Client: The target is a GyrI-like domain-containing protein from Eubacteriales: MKLIELPALPIAFLRRTGPYGPENRALVERLKRLARDADLLDAGSVIFCAAWDDPACTPPEACRYDACLVLRLAARLPDTRSGYLPDGRYVCFTVPHTPEALSEIYGTAVRTVGCCGLSADPSRPMLEAYPLSLVQRGRCQFYVPVL

The starting minibinder is: PSWREILGRDAYDAAELFALDENDPGYNPDAFEPEENEENSELDELLDELLMQLERLRLMIYARGHFSPEEIREFEEEYQEIEAEYEAAKRRAR

Backbone model:
Amino acid sequence: MKLIELPALPIAFLRRTGPYGPENRALVERLKRLARDADLLDAGSVIFCAAWDDPACTPPEACRYDACLVLRLAARLPDTRSGYLPDGRYVCFTVPHTPEALSEIYGTAVRTVGCCGLSADPSRPMLEAYPLSLVQRGRCQFYVPVL
Amino acid sequence: PSWREILGRDAYDAAELFALDENDPGYNPDAFEPEENEENSELDELLDELLMQLERLRLMIYARGHFSPEEIREFEEEYQEIEAEYEAAKRRAR
């Protein structure tokens, strides 16, 4: 794991509010379809998924999940919102690109960060990151925002 | 319920769908096979580390308006250095 600082990345995104579950998958697939149809999904593409709300502390119907495409200069994606990923300090984990590894890191990452003397920042989302070069090696990334 | 319990269920079902499909650029069907072997060679760990650094630098460069031109130039120089190291390590992995 590594402490890093992310800049405010420009994104096109879709938001779903509701219980985290299979419908988050459909959101990501919709983003990919929109990006592909606009010819914006290529080898340099990076998808982030932002989980804003801790389900232990947030009613299921209020949990926010964003599927985000990082935009290159001046690009727009029809039928999406535009915005920026929150900038700041994160701890980045590289994990296998599998459901089991993502489930595990979601469940352990905050404690792991705490053991290193850092505190998660509840005002920013947990991020899943899918850079194509890592995905092609069977990896993805998980980001914990820290104070 | 904990992050693991709720998002773990979603991550299990959703991670298989985050994959590129056969019509996407850069499609690699082997990218989503579960790794049953927990051993990584020292070389595989090096390649993953170098790719993480390259991807981070690319993201910093994408946020060009966030950094000064001097900072962007420094990121681009570091990117070229790490890319050379990555390519050399790739040749060793063959």

Consultant: All structures and effects discussed here are model predictions, with no experimental testing behind them.

Client: What do D10N and F32I, written D10->N and F32->I, do to the binder?

Consultant: Predicted affinity is essentially unchanged, so the starting design remains our template. In helix 2, N10 rests against target G21 as the aspartate does, suggesting the charge is dispensable. Loop residue I32 gives up phenylalanine's packing on target H97 and V135.

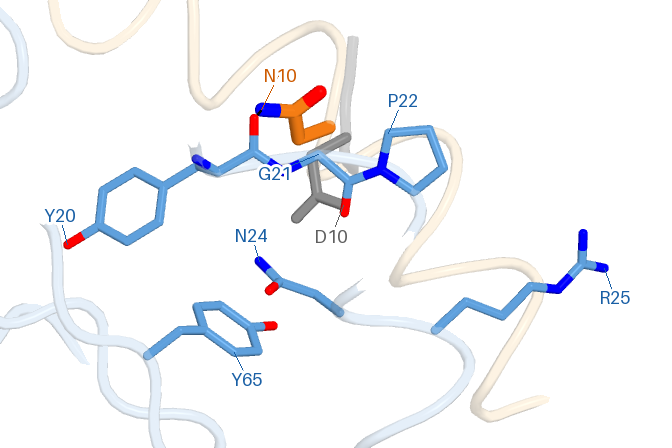
D10->N near target G21, with the old side chain gray, the new one orange and target residues blue. In every panel, a dashed line is a polar contact in that particular model; the text counts only contacts that most of the models share.

Client: And D13->A with E16->Y, both in helix 2?

Consultant: That is a predicted gain, and the variant becomes the template. D13 packs on target R25, whereas A13 only grazes G21. E16 has no stable partner, and Y16 just brushes target R25 and P99. Such faint contacts don't explain the improvement.

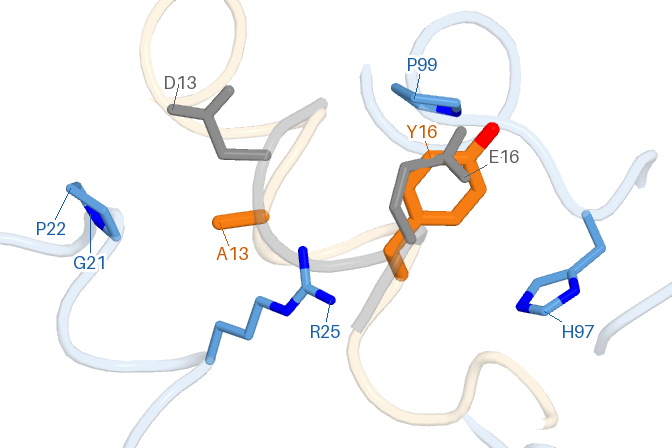
E16->Y and D13->A near target G21, R25 and P99.

Client: Next, I6->L in helix 1 and N23->L in a loop?

Consultant: They leave predicted affinity where it is, and neither is kept. Both isomers at position 6 pack on target P55. Position 23 moves from target R36 to D42 as the pose shifts.

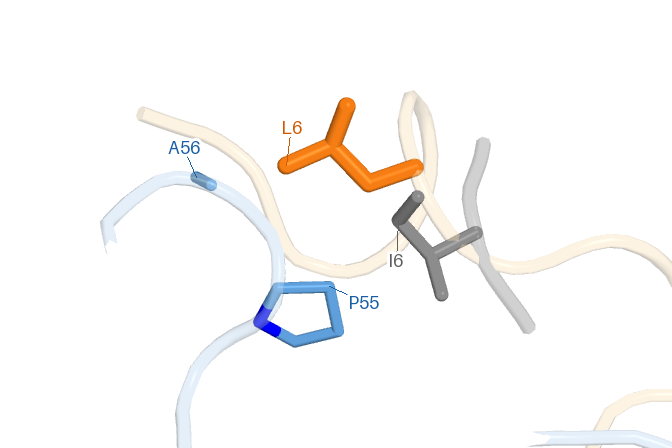
I6->L beside target P55 and A56, with the old binder laid onto the new pose.

Client: How about W3->Y and L7->I in helix 1?

Consultant: The predicted effect is neutral, so the template stands. The smaller Y3 ring loses target D53 but holds D54, P55 and M126. I7 retains target Y106 and adds Y20.

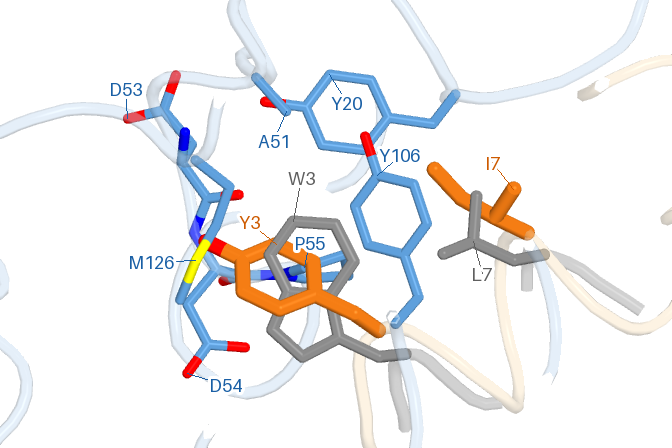
W3->Y and L7->I among target Y20, P55, Y106 and M126.

Client: What of Y62->L, late in helix 3, and R64->F in the following loop?

Consultant: This variant underperforms in silico and is dropped. L62 still packs on target V70 and R72, but lacks the hydroxyl to hydrogen-bond with the G44 backbone. F64 keeps target L73 while losing P10 and R72, including arginine's hydrogen bond to the R72 backbone. Losing these polar anchors may be the cost, though their shares can't be separated.

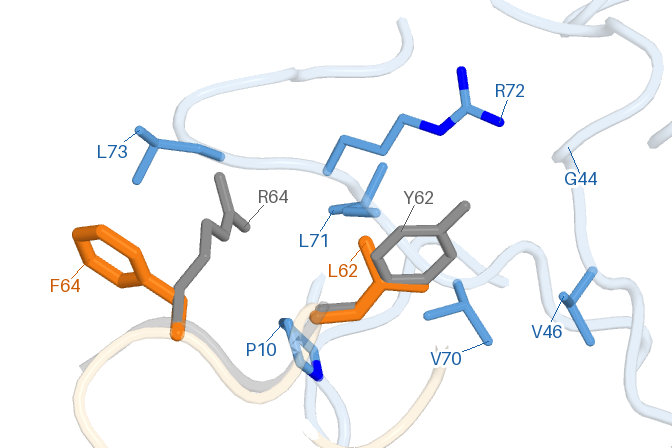
Y62->L and R64->F near target G44, V70, R72 and L73.

Client: Suppose we combine L7->F with M52->E in helix 3?

Consultant: Predicted affinity is higher, and both enter the template. F7 packs on target Y20 as well as Y106, and gains a backbone hydrogen bond with S103. M52 merely packs on target K2 and C92, whereas E52 forms a salt bridge with K2 and a hydrogen bond with T94. Charge pairing or aromatic packing could be responsible, although I7 also reaches Y20 in a variant with no gain.

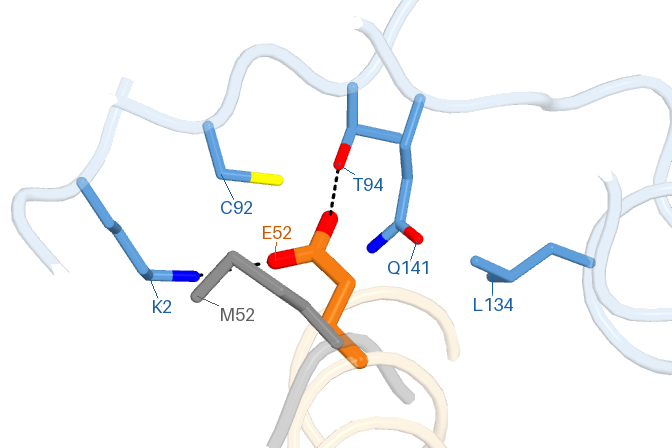
M52->E near target K2, C92 and T94.

Client: Then F18->A in helix 2, with E35->R in a loop?

Consultant: There is no appreciable predicted change, and we keep the template. Position 18 swaps a backbone hydrogen bond with target H97 for one with K32, and packs on V28. Neither residue at 35 engages the target steadily.

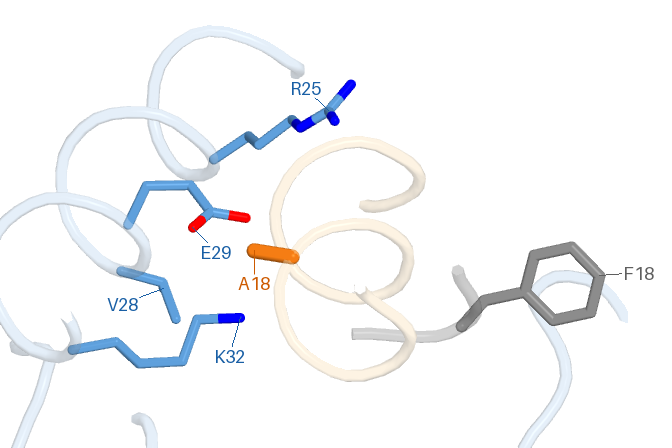
F18->A near target V28 and K32, with the old binder laid onto the new pose.

Client: What happens with D48->M and L51->M in helix 3?

Consultant: The variant ties with the template in silico and is set aside. M48 replaces salt bridges to target R137 and R139 with packing, which may compensate, since arginine has a long hydrocarbon stem. M51 covers target S133, L134 and R137 just as leucine does.

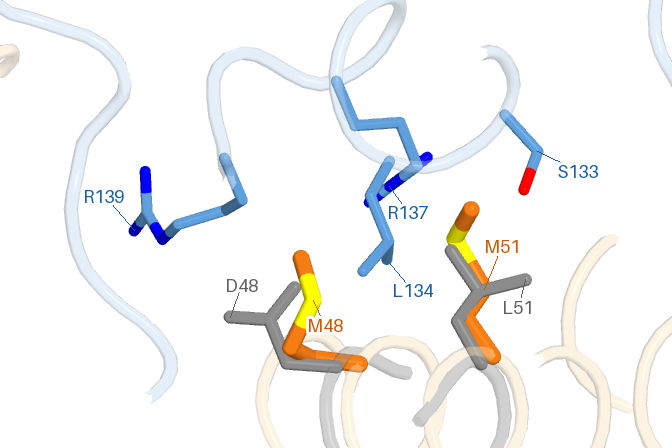
L51->M and D48->M against target S133, L134, R137 and R139.

Client: And F18->A paired with D44->H in helix 3?

Consultant: The predicted effect is negligible, leaving the template as is. A18 loses the backbone bond with target H97 and only skims V28 and K32. H44 hydrogen-bonds to target R137, replacing aspartate's salt bridge and backbone bond. Both A18 variants suggest the ring is dispensable.

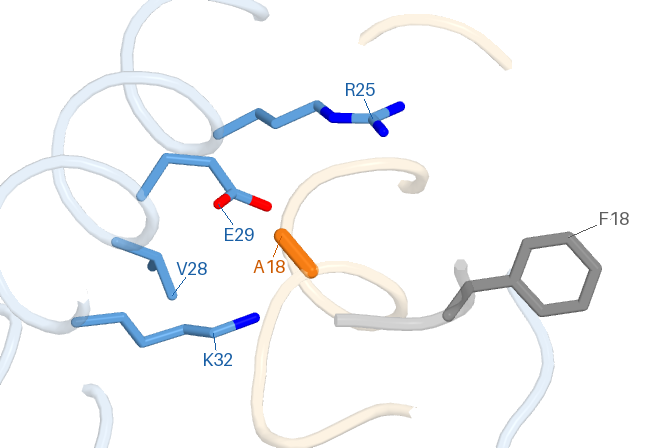
F18->A near target R25, V28 and K32, with the old binder laid onto the new pose.

Client: What about Y12->G and Y16->A in helix 2?

Consultant: Predicted affinity holds level, and neither is adopted. Position 12 has only glancing contacts either way. Y16 packs on target R25, while A16 meets N24 and Y65. Binder L17 picks up target P99 and L102, so this segment may rearrange to compensate.

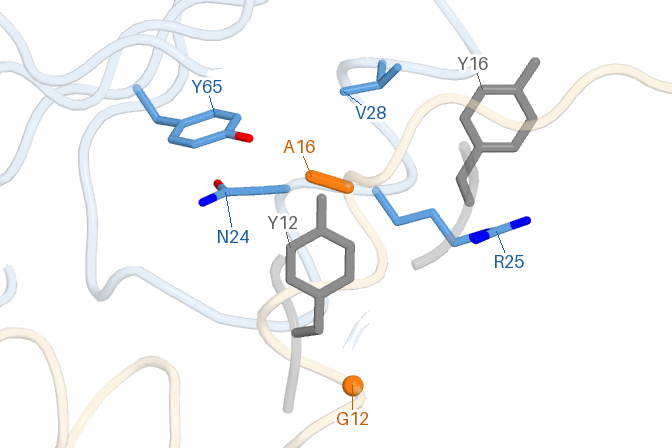
Y16->A and Y12->G with target N24, R25 and Y65, the old binder laid onto the new pose.

Client: How does P1->K at the N-terminus fare alongside D44->H?

Consultant: It shows neither a predicted gain nor a loss, so the template stays. K1 loses proline's backbone hydrogen bond with target A56, and H44 hardly reaches target R137. Neither original interaction appears essential.

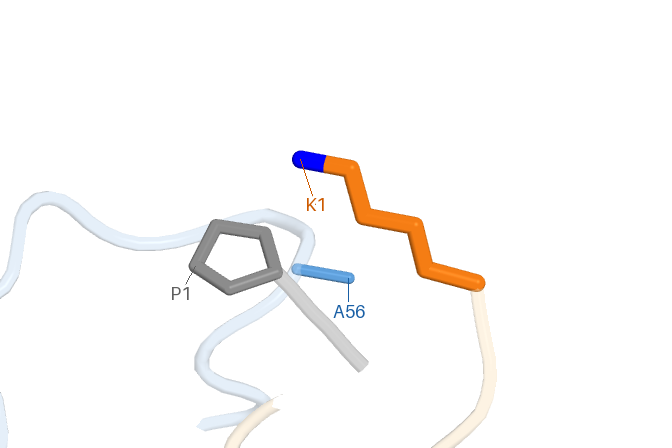
P1->K beside target A56, with the old binder laid onto the new pose.

Client: Next, P25->L in the loop and E49->T in helix 3?

Consultant: These are expected to make little difference to affinity and aren't retained. The pose shifts, and position 25 goes from target L41 and D42 to D42 and A43. The short, uncharged T49 gives up the salt bridge with target K2.

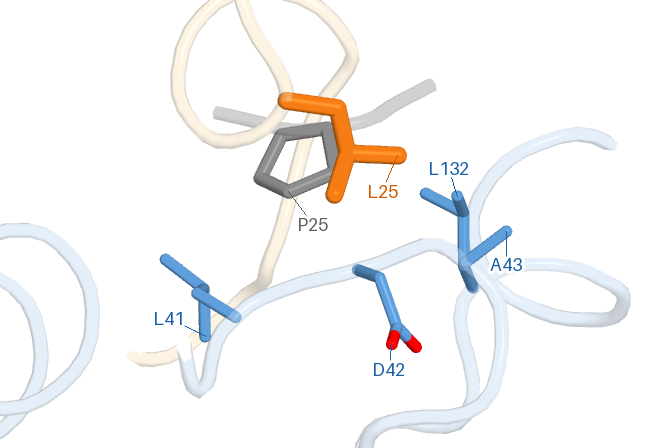
P25->L near target L41, D42 and A43.

Client: And P25->F with H66->N, in the loop after helix 3?

Consultant: The pair is expected to enhance affinity and gives us a new template. F25 keeps proline's contacts with target L41 and D42 and extends to A43 and L132, plausibly covering more hydrophobic surface than leucine can. N66 packs on target P7, like histidine, and adds a hydrogen bond to the A8 backbone. Either substitution could supply the benefit.

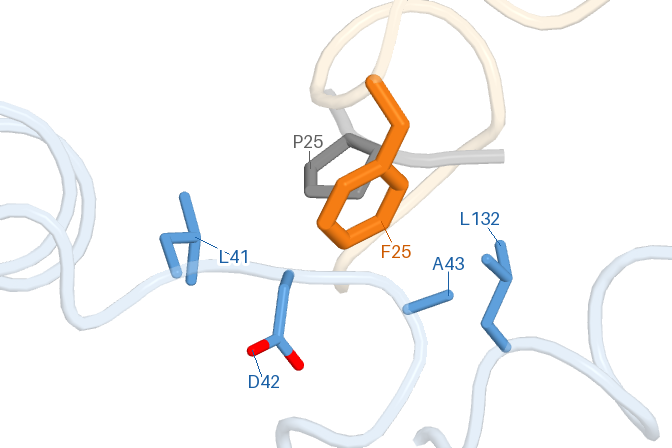
P25->F against target L41, D42, A43 and L132.

Client: What about E55->W in helix 3 and A63->N just beyond it?

Consultant: The predicted loss is large, and both are discarded. W55 keeps target P131 and adds V46, F48, A129 and Q141, but trades glutamate's hydrogen bond with S133 for one with Q141. N63 stays on target P7 and hydrogen-bonds to the A8 backbone. Meanwhile, binder D48, Y62 and N66 lose packing, and binder R56 nears the similarly charged target K2. The added bulk may unsettle helix 3, though neither substitution is isolated.

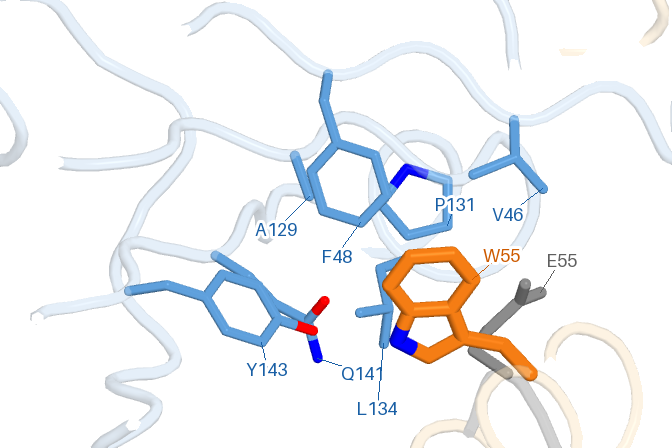
E55->W among target V46, F48, P131 and Q141.

Client: And E35->R with Q80->A in helix 4?

Consultant: Predicted affinity is about the same, so the template is unchanged. Neither position makes lasting contact with the target, before or after.

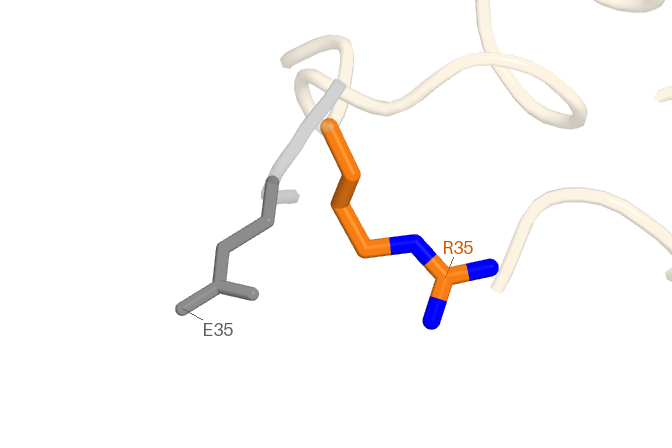
E35->R, with the old binder laid onto the new pose and no target residue close enough to draw.

Client: Which design comes out best?

Consultant: It carries D13->A, E16->Y, L7->F, M52->E, P25->F and H66->N, and far outperforms the start in silico, with a confidently modelled interface: PSWREIFGRDAYAAAYLFALDENDFGYNPDAFEPEENEENSELDELLDELLEQLERLRLMIYARGNFSPEEIREFEEEYQEIEAEYEAAKRRAR

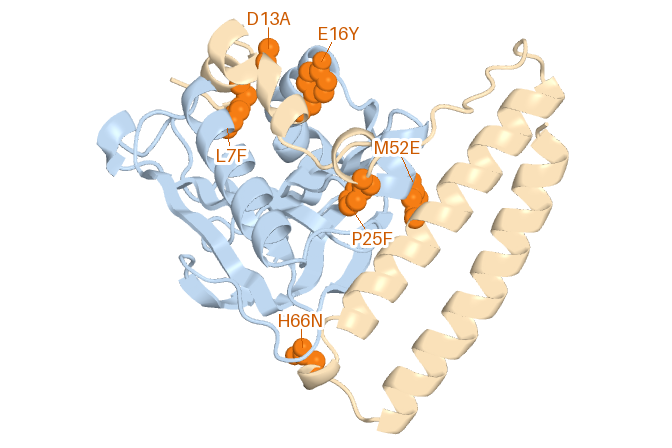
The final complex, target pale blue and binder pale orange, with substituted side chains as orange spheres.

Client: So what does this target want from a binder?

Consultant: The predictions favor aromatics at binder positions 3 and 7, against target Y20, P55 and Y106, and a broad hydrophobic ring at 25, over target L41 and L132. Along helix 3, they favor an acid at 52 facing target K2, with hydrophobic residues at 51 and 59 covering target L134 and F48. Binder Y62 and N66 offer hydrogen bonds to the target backbone. The acids at 44, 48 and 49 each look replaceable, as do the rings in helix 2.

Because the substitutions come in pairs, these preferences are inferences. The combinations to avoid are hydrophobic replacements that remove hydrogen bonding at 62 and 64, and tryptophan at 55 with asparagine at 63, where extra contacts accompany much lower predicted affinity.